A small protein partner has to cover the nonpolar parts of its target while compensating the polar groups it takes away from water. Here the surface mixes both kinds of chemistry across helices, strands and loops. It belongs to Streptomyces coenzyme PQQ synthesis protein D (PqqD), and the partner is an 82-residue minibinder.

Target sequence: MAFRLHRHVTAVTTDTGMVILDERTGGYFELNGTGSATLTALLNGASQEEAVHRLTAGTDATPAQAAADVNAFLADLARRGLGSLA

Starting binder: PPPREEIRIGSGDGITMYIYSLRIPEDAAYLLSILSRIVDSWRRTGRHTPEELRNVERHIRVLMRYNPSARELYEEIRALMA

Computed backbone of the complex, before any changes:
């Protein structure tokens, strides 16, 4: 249920979000703060439901929209070869 | 600001997650400025983990291939790892 980065992928949380290096391909990526917080929670073992709850806290976003957004976000990370659902 | 492939996830309704593809060597100075602020904060506060140090060191080591000013930051991170 959690997410895992592939072994050659190294992430660093930054003051602007997160930067991600794929040492196998040389690819470099940046996430904004919301993406960083979401991915960090999932890497630390949060469920997708818990990540959705954290995303909606203090906003007017619905759980259904947040769940769709988290799913799309994780699918895009996987499409880029950065990680997979654990 | 460096040019980026922007993938917008979510709407303008309060949840927006972005993934940007960065270009090396073009964005190396930008990346180093971000990493430098992290290392400066760590030197000031003393608060970091061995894993955080390793991850930042790996990023700096790659960036050194493309931007010579990364060497000073690399020496700083190595000193923290000692």
């Amino acid at each position: 249920m959690a997410f895992r980065l592939h072994r050659h992928v190294t992430a660093v949380t930054t003051d602007t979000g997160m930067v991600i290096l794929d040492e196998r391909t040389g690819g470099y990526f940046e996430l904004n703060g919301t993406g960083s917080a979401t991915l960090t929670a999932l890497l630390n073992g949060a469920s997708q439901e818990e990540a959705v709850h954290r995303l909606t806290a203090g906003t007017d976003a619905t759980p259904a929209q947040a769940a769709a957004d988290v799913n799309a976000f994780l699918a895009d990370l996987a499409r880029r070869g950065l990680g997979s659902l654990a | 600001p460096p040019p980026r492939e922007e993938i917008r996830i979510g709407s303008g309704d309060g949840i927006t997650m972005y993934i940007y593809s960065l270009r090396i060597p073009e964005d190396a100075a930008y990346l180093l400025s971000i990493l430098s602020r992290i290392v400066d904060s760590w030197r000031r506060t003393g608060r970091h983990t061995p894993e955080e140090l390793r991850n930042v060191e790996r990023h700096i080591r790659v960036l050194m291939r493309y931007n010579p000013s990364a060497r000073e930051l690399y020496e700083e991170i190595r000193a923290l790892m000692a």

All structures and binding effects described here are computed predictions, not laboratory measurements. Each mutant is made from the best binder so far, called the template, and compared with it.

## Mutant 1

Q: Do aspartate 13 to isoleucine, leucine 22 to methionine, histidine 59 to glutamine and arginine 61 to proline together raise, lower or preserve binding?

A: They lower predicted binding. In a different pose, binder Ile13 reaches target Leu55, Ala66 and Asp69, but Met22 loses a backbone hydrogen bond to target Tyr28 and Gln59 gives up nearly all the histidine's contacts. Binder Pro61 forfeits a salt bridge to target Glu23 and may disturb its own helix. No single substitution can be blamed.

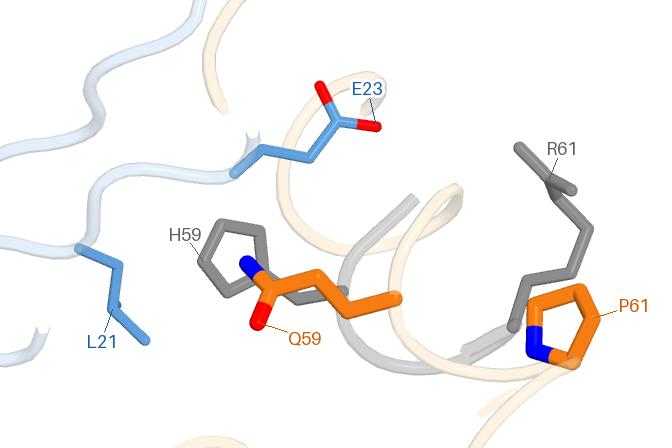
Histidine 59 to glutamine and arginine 61 to proline near target Leu21 and Glu23, with the old binder overlaid on the new pose (old side chains gray, new orange, target blue). Only one of the repeated predictions is pictured each time, with dashes for its possible hydrogen bonds; the discussion ignores those that don't recur across predictions.

## Mutant 2

Q: Could tyrosine 30 to asparagine cost the binder some of its grip?

A: Yes, the modelled grip loosens. Tyr30, in the binder's first helix, lies against target Glu30 and hydrogen-bonds to it. Asparagine keeps no lasting contact, probably because it is too short.

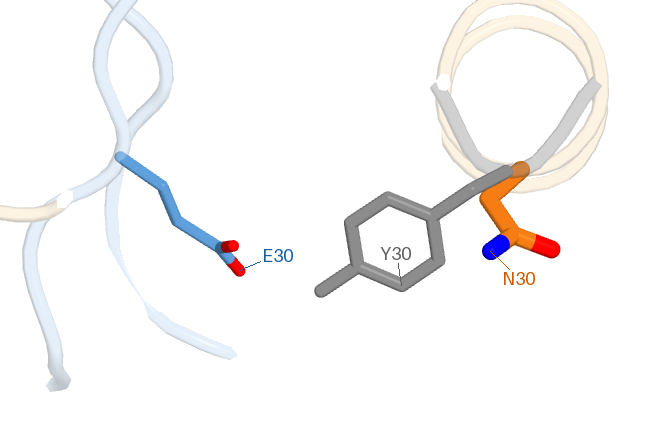
Tyrosine 30 to asparagine beside target Glu30.

## Mutant 3

Q: What is the binding outcome of isoleucine 34 to glutamine?

A: No meaningful shift is predicted. This first-helix position trades packing against target Thr14 for a hydrogen bond to target Thr16, apparently an even exchange on a polar loop. The starting design remains the template.

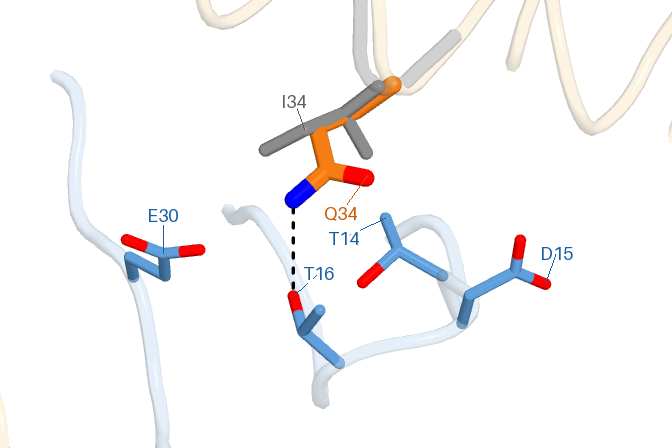
Isoleucine 34 to glutamine with target Thr14, Asp15, Thr16 and Glu30.

## Mutant 4

Q: Does the leucine 31 to methionine variant enhance binding?

A: No, it reduces predicted binding. Both side chains reach from the first helix to target Val19 and Tyr28, so local contacts do not explain the result. Elsewhere, binder Arg4 loses its salt bridge to target Glu30, while binder Arg58 gains a hydrogen bond to target Thr10.

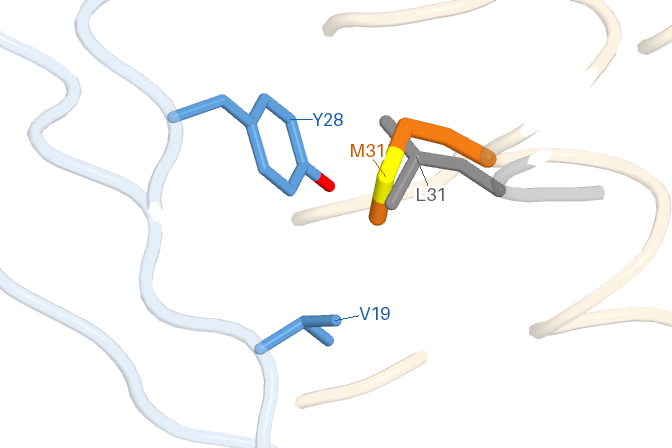
Leucine 31 to methionine beside target Val19 and Tyr28.

## Mutant 5

Q: Would you expect isoleucine 38 to threonine to help the binder engage the target?

A: Yes, it is expected to help, and this mutant becomes the template. Ile38, in the first helix, rests on target Thr14, whereas threonine only grazes that region. A smaller, polar group may suit the polar surroundings, and binder Ile34 now also reaches target Thr16. Binder Arg4 again loses its salt bridge, which therefore seems dispensable.

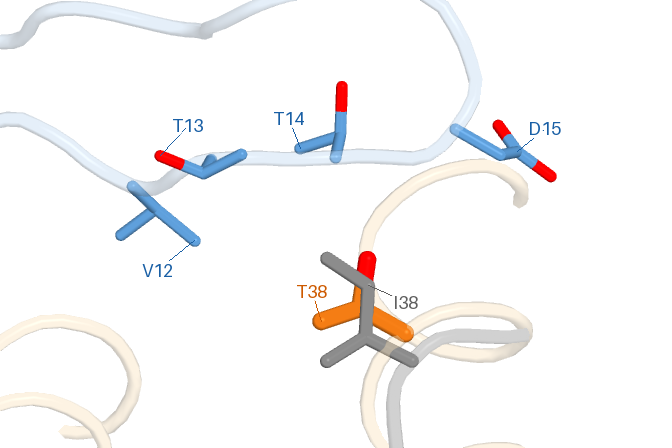
Isoleucine 38 to threonine with target Val12, Thr13, Thr14 and Asp15.

## Mutant 6

Q: Do glycine 10 to asparagine, leucine 22 to tyrosine, isoleucine 34 to histidine and histidine 59 to tyrosine together raise, lower or preserve binding?

A: They lower predicted binding sharply. Binder position 34 leaves target Thr14 and Thr16 for Tyr28 and Glu30, and position 59 lets go of target Thr10, Val12 and Val19. Binder Tyr22 lacks the leucine's packing against target Phe29 and Glu30, while Asn10 stays peripheral. The cost may be shared.

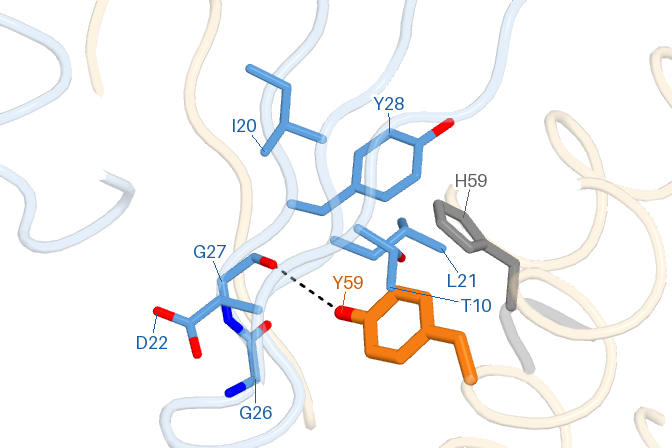
Histidine 59 to tyrosine near target Thr10, Leu21, Gly26, Gly27 and Tyr28.

## Mutant 7

Q: Could histidine 59 to tyrosine alone cost the binder some grip?

A: No, the predicted grip stays about as before. The pose shifts, but this second-helix position still covers target Thr10, Val12, Val19 and Leu21 and hydrogen-bonds to the target backbone. Tyrosine by itself thus does not account for the previous loss.

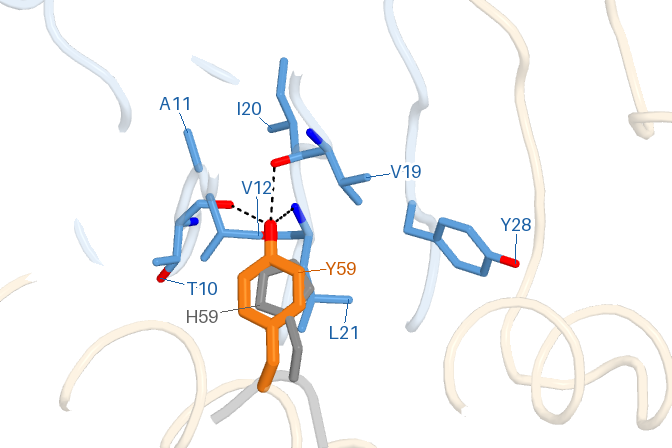
Histidine 59 to tyrosine among target Thr10, Val12, Val19, Leu21 and Tyr28.

## Mutant 8

Q: What is the binding outcome of glycine 10 to tyrosine?

A: There is no meaningful computed change. This binder loop residue goes from brushing target Asp69 to making a backbone hydrogen bond with it. The added ring finds no steady packing partner, which may explain why nothing is gained.

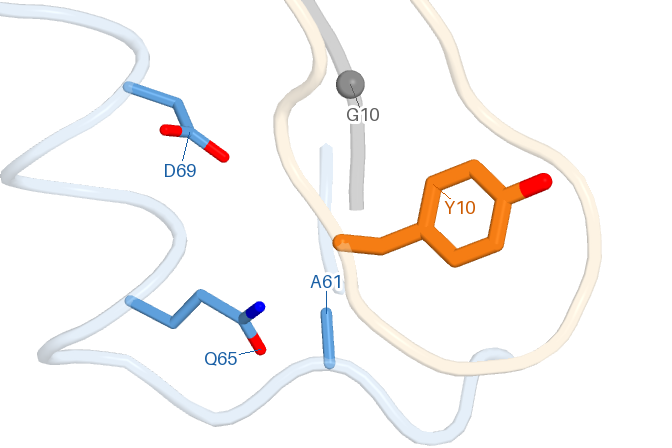
Glycine 10 to tyrosine near target Ala61, Gln65 and Asp69, with the old binder overlaid.

## Mutant 9

Q: Does the tyrosine 20 to phenylalanine variant enhance binding?

A: No, predicted binding is essentially unaltered. In the binder's second strand, either residue pairs its backbone with target Glu30 and lies against it. The hydroxyl appears unnecessary in this template.

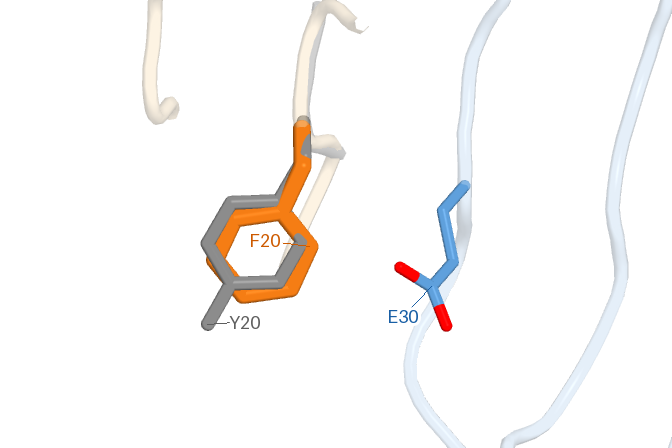
Tyrosine 20 to phenylalanine beside target Glu30.

## Mutant 10

Q: Would you expect glycine 10 to glutamate, isoleucine 19 to phenylalanine, tyrosine 20 to leucine and isoleucine 34 to phenylalanine to help engagement?

A: No, they are expected to hinder it greatly. As the pose shifts, binder position 19 leaves target Leu31, Phe73, Asp76, Leu77 and Arg80 for Gly27 and Phe29. Binder Leu20 pairs with target Tyr28 instead of Glu30, suggesting that the strand slides. Binder Glu10 stays marginal, and Phe34 meets target Thr14 and Val19. Lost nonpolar packing may contribute, but no substitution is isolated.

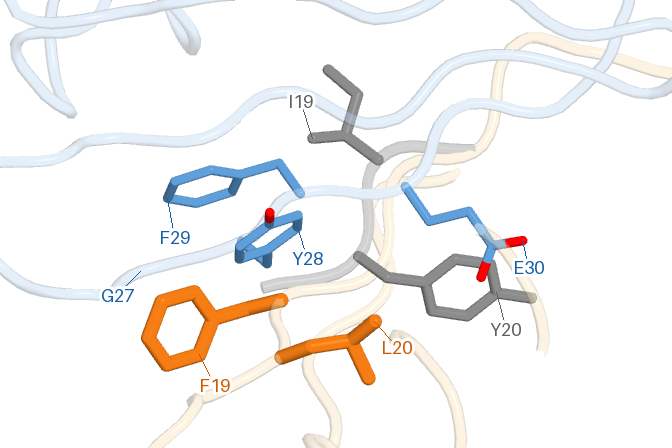
Isoleucine 19 to phenylalanine and tyrosine 20 to leucine along target Gly27 through Glu30, with the old binder overlaid.

## Mutant 11

Q: Indicate whether isoleucine 15 to phenylalanine raises, lowers or preserves binding.

A: It raises predicted binding and joins Thr38 in the template. Ile15, in the second strand, has no stable contact in the outgoing template. With a shift in pose, phenylalanine settles among target Thr34, Gly35, Thr38, Leu55, Asp69, Val70 and Phe73, taking over some contacts from binder Met17. The broad ring probably fills this largely nonpolar pocket well. Next door, binder Thr16 gains backbone pairing with target Asn32.

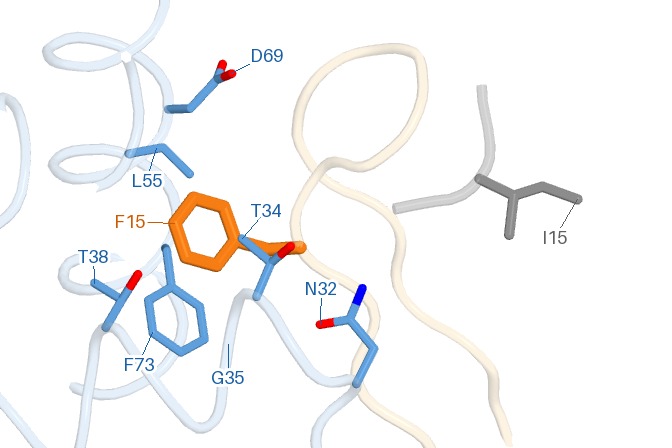
Isoleucine 15 to phenylalanine among target Thr34, Gly35, Thr38, Leu55 and Phe73, with the old binder overlaid.

## Mutant 12

Q: Could histidine 59 to isoleucine loosen the binder's grip?

A: No, the modelled grip is much the same. Isoleucine loses the hydrogen bond to the target's Thr10 backbone and the contact with Val19, yet still covers Thr10, Val12 and Leu21. Nonpolar packing seems sufficient here.

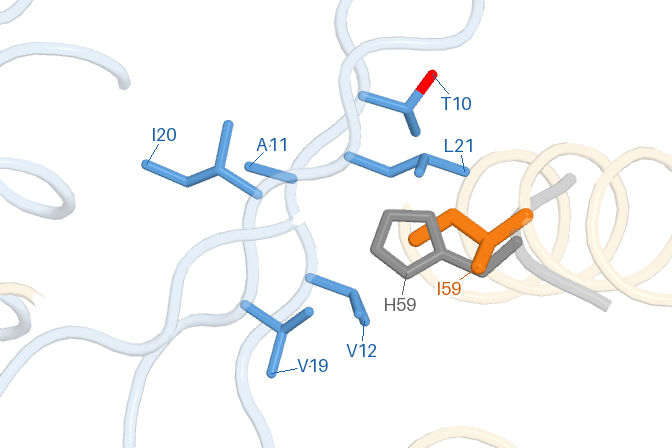
Histidine 59 to isoleucine with target Thr10, Val12, Val19 and Leu21.

## Mutant 13

Q: What is the binding outcome of histidine 59 to valine?

A: No appreciable shift is predicted. Although smaller, valine touches the same target residues as isoleucine, so this patch appears tolerant of size. The template keeps histidine.

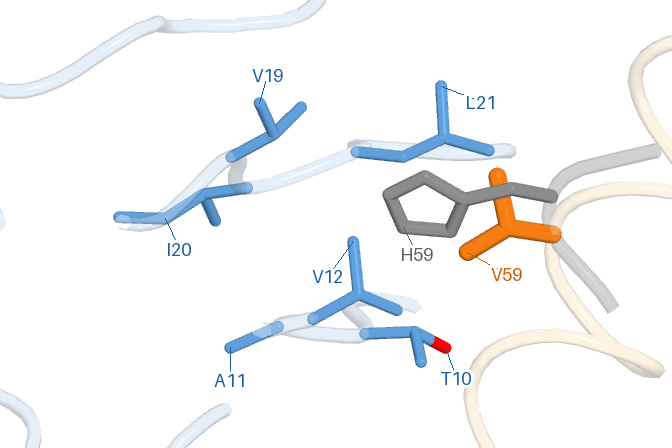
Histidine 59 to valine with target Thr10, Val12, Val19 and Leu21.

## Mutant 14

Q: Does the asparagine 55 to phenylalanine variant enhance binding?

A: No, computed binding is about the same. Asn55, in the binder's second helix, leans on target Thr10 and hydrogen-bonds to the backbone of target Ala11. Phenylalanine merely skims target Ala11 and Val12, suggesting that the original contacts contribute little.

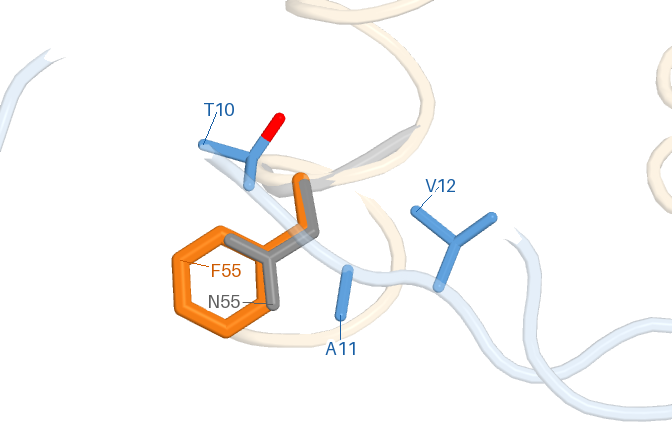
Asparagine 55 to phenylalanine near target Thr10, Ala11 and Val12.

## Mutant 15

Q: Would you expect glycine 14 to phenylalanine, isoleucine 24 to arginine, aspartate 27 to valine and histidine 59 to isoleucine to help engagement?

A: Yes, they are predicted to help, and all enter the template. Binder Phe14, in a loop, keeps its backbone hydrogen bond to target Asn32 and adds packing against Thr34, Leu55, Ala61, Ala66 and Asp69. Binder Val27, in the first helix, replaces a backbone hydrogen bond to target Tyr28 with packing. Binder Arg24 has no steady partner, and Ile59 alone is neutral. Positions 14 and 27 are therefore plausible contributors, though neither is tested separately.

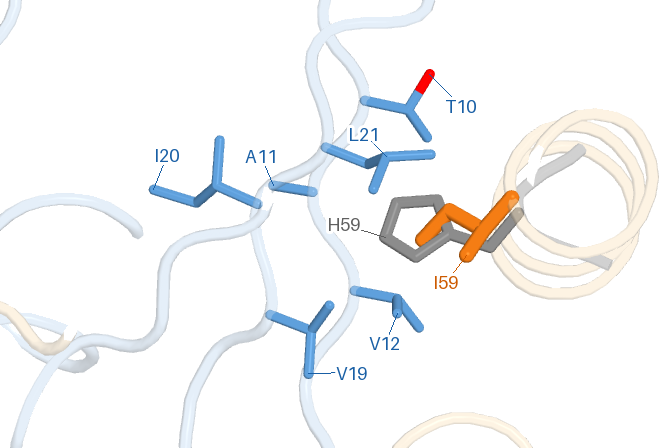
Histidine 59 to isoleucine beside target Thr10, Val12, Val19 and Leu21.

## Mutant 16

Q: Do glycine 10 to lysine, threonine 16 to histidine, isoleucine 19 to tyrosine and arginine 58 to asparagine together raise, lower or preserve binding?

A: They lower predicted binding greatly. In the binder's second helix, Asn58 keeps a hydrogen bond to target Thr10 but loses the salt bridge to Glu23 and the bond to the Arg7 backbone. Binder His16 loses some hydrogen bonding with target Asn32, Tyr19 adds contact with target Gly27, and Lys10 finds no partner. The shorter, uncharged residue at 58 is one possible cause.

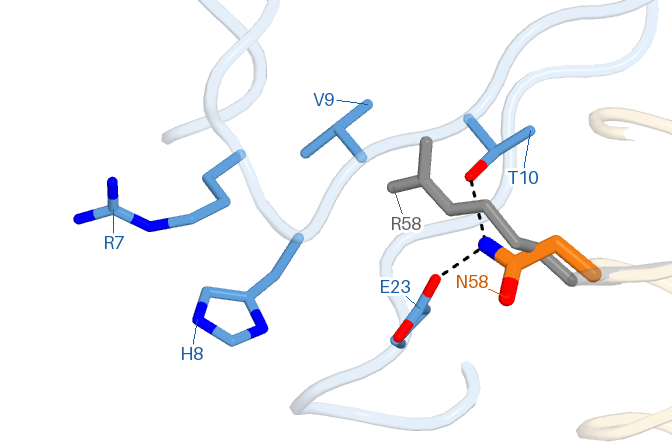
Arginine 58 to asparagine near target Arg7, Thr10 and Glu23.

## Mutant 17

Q: Could glutamate 72 to arginine cost the binder some grip?

A: No, the predicted grip holds about steady, and the template is unchanged. Neither side chain in the binder's third helix makes lasting contact with the target, so the charge reversal presumably has little to act on.

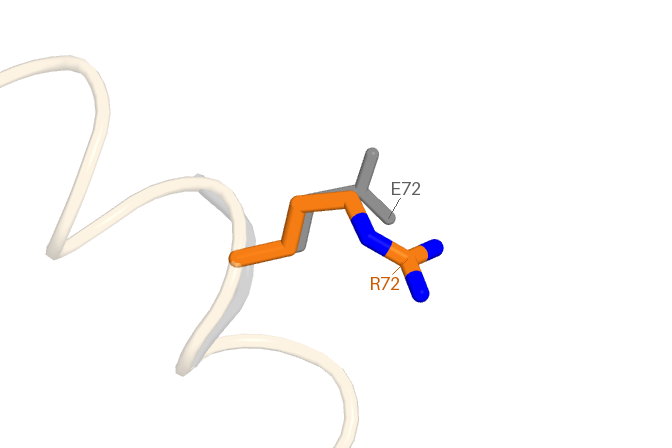
Glutamate 72 to arginine, with no target residue close enough to draw.

## The final design

Mutant 15 is the best overall, with predicted binding far better than the start. It carries glycine 14 to phenylalanine, isoleucine 15 to phenylalanine, isoleucine 24 to arginine, aspartate 27 to valine, isoleucine 38 to threonine and histidine 59 to isoleucine.

Final binder: PPPREEIRIGSGDFFTMYIYSLRRPEVAAYLLSILSRTVDSWRRTGRHTPEELRNVERIIRVLMRYNPSARELYEEIRALMA

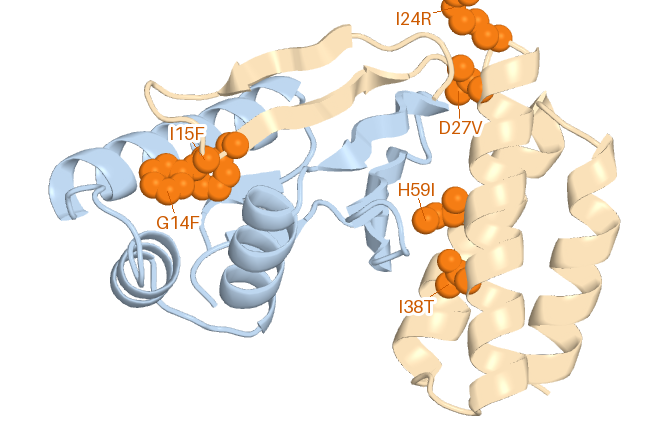
The final complex, with the target pale blue, the binder pale orange and side chains that differ from the start as orange spheres.

## What this target wants

The predictions favor an aromatic ring at binder position 15, seated between the target's helices near Leu55 and Phe73, probably helped by another at 14. Alongside, binder Thr16, Tyr18 and Tyr20 pair their backbones with target Asn32, Glu30 and Tyr28, a register two residues away from the starting one.

On the binder's first helix, they favor leucine over methionine at 31, tyrosine over asparagine at 30, and small, polar threonine over isoleucine at 38. On the second, position 59 accepts a ring or a branched nonpolar side chain over target Thr10, Val12 and Leu21, while Arg58 supplies a long, positive partner for target Glu23.

Changes to treat cautiously include aromatic residues at binder position 19, asparagine at 58 and proline at 61, although each appears only in combination with other substitutions. Single changes at binder positions 10, 20, 34, 55 and 72 bring no predicted gain.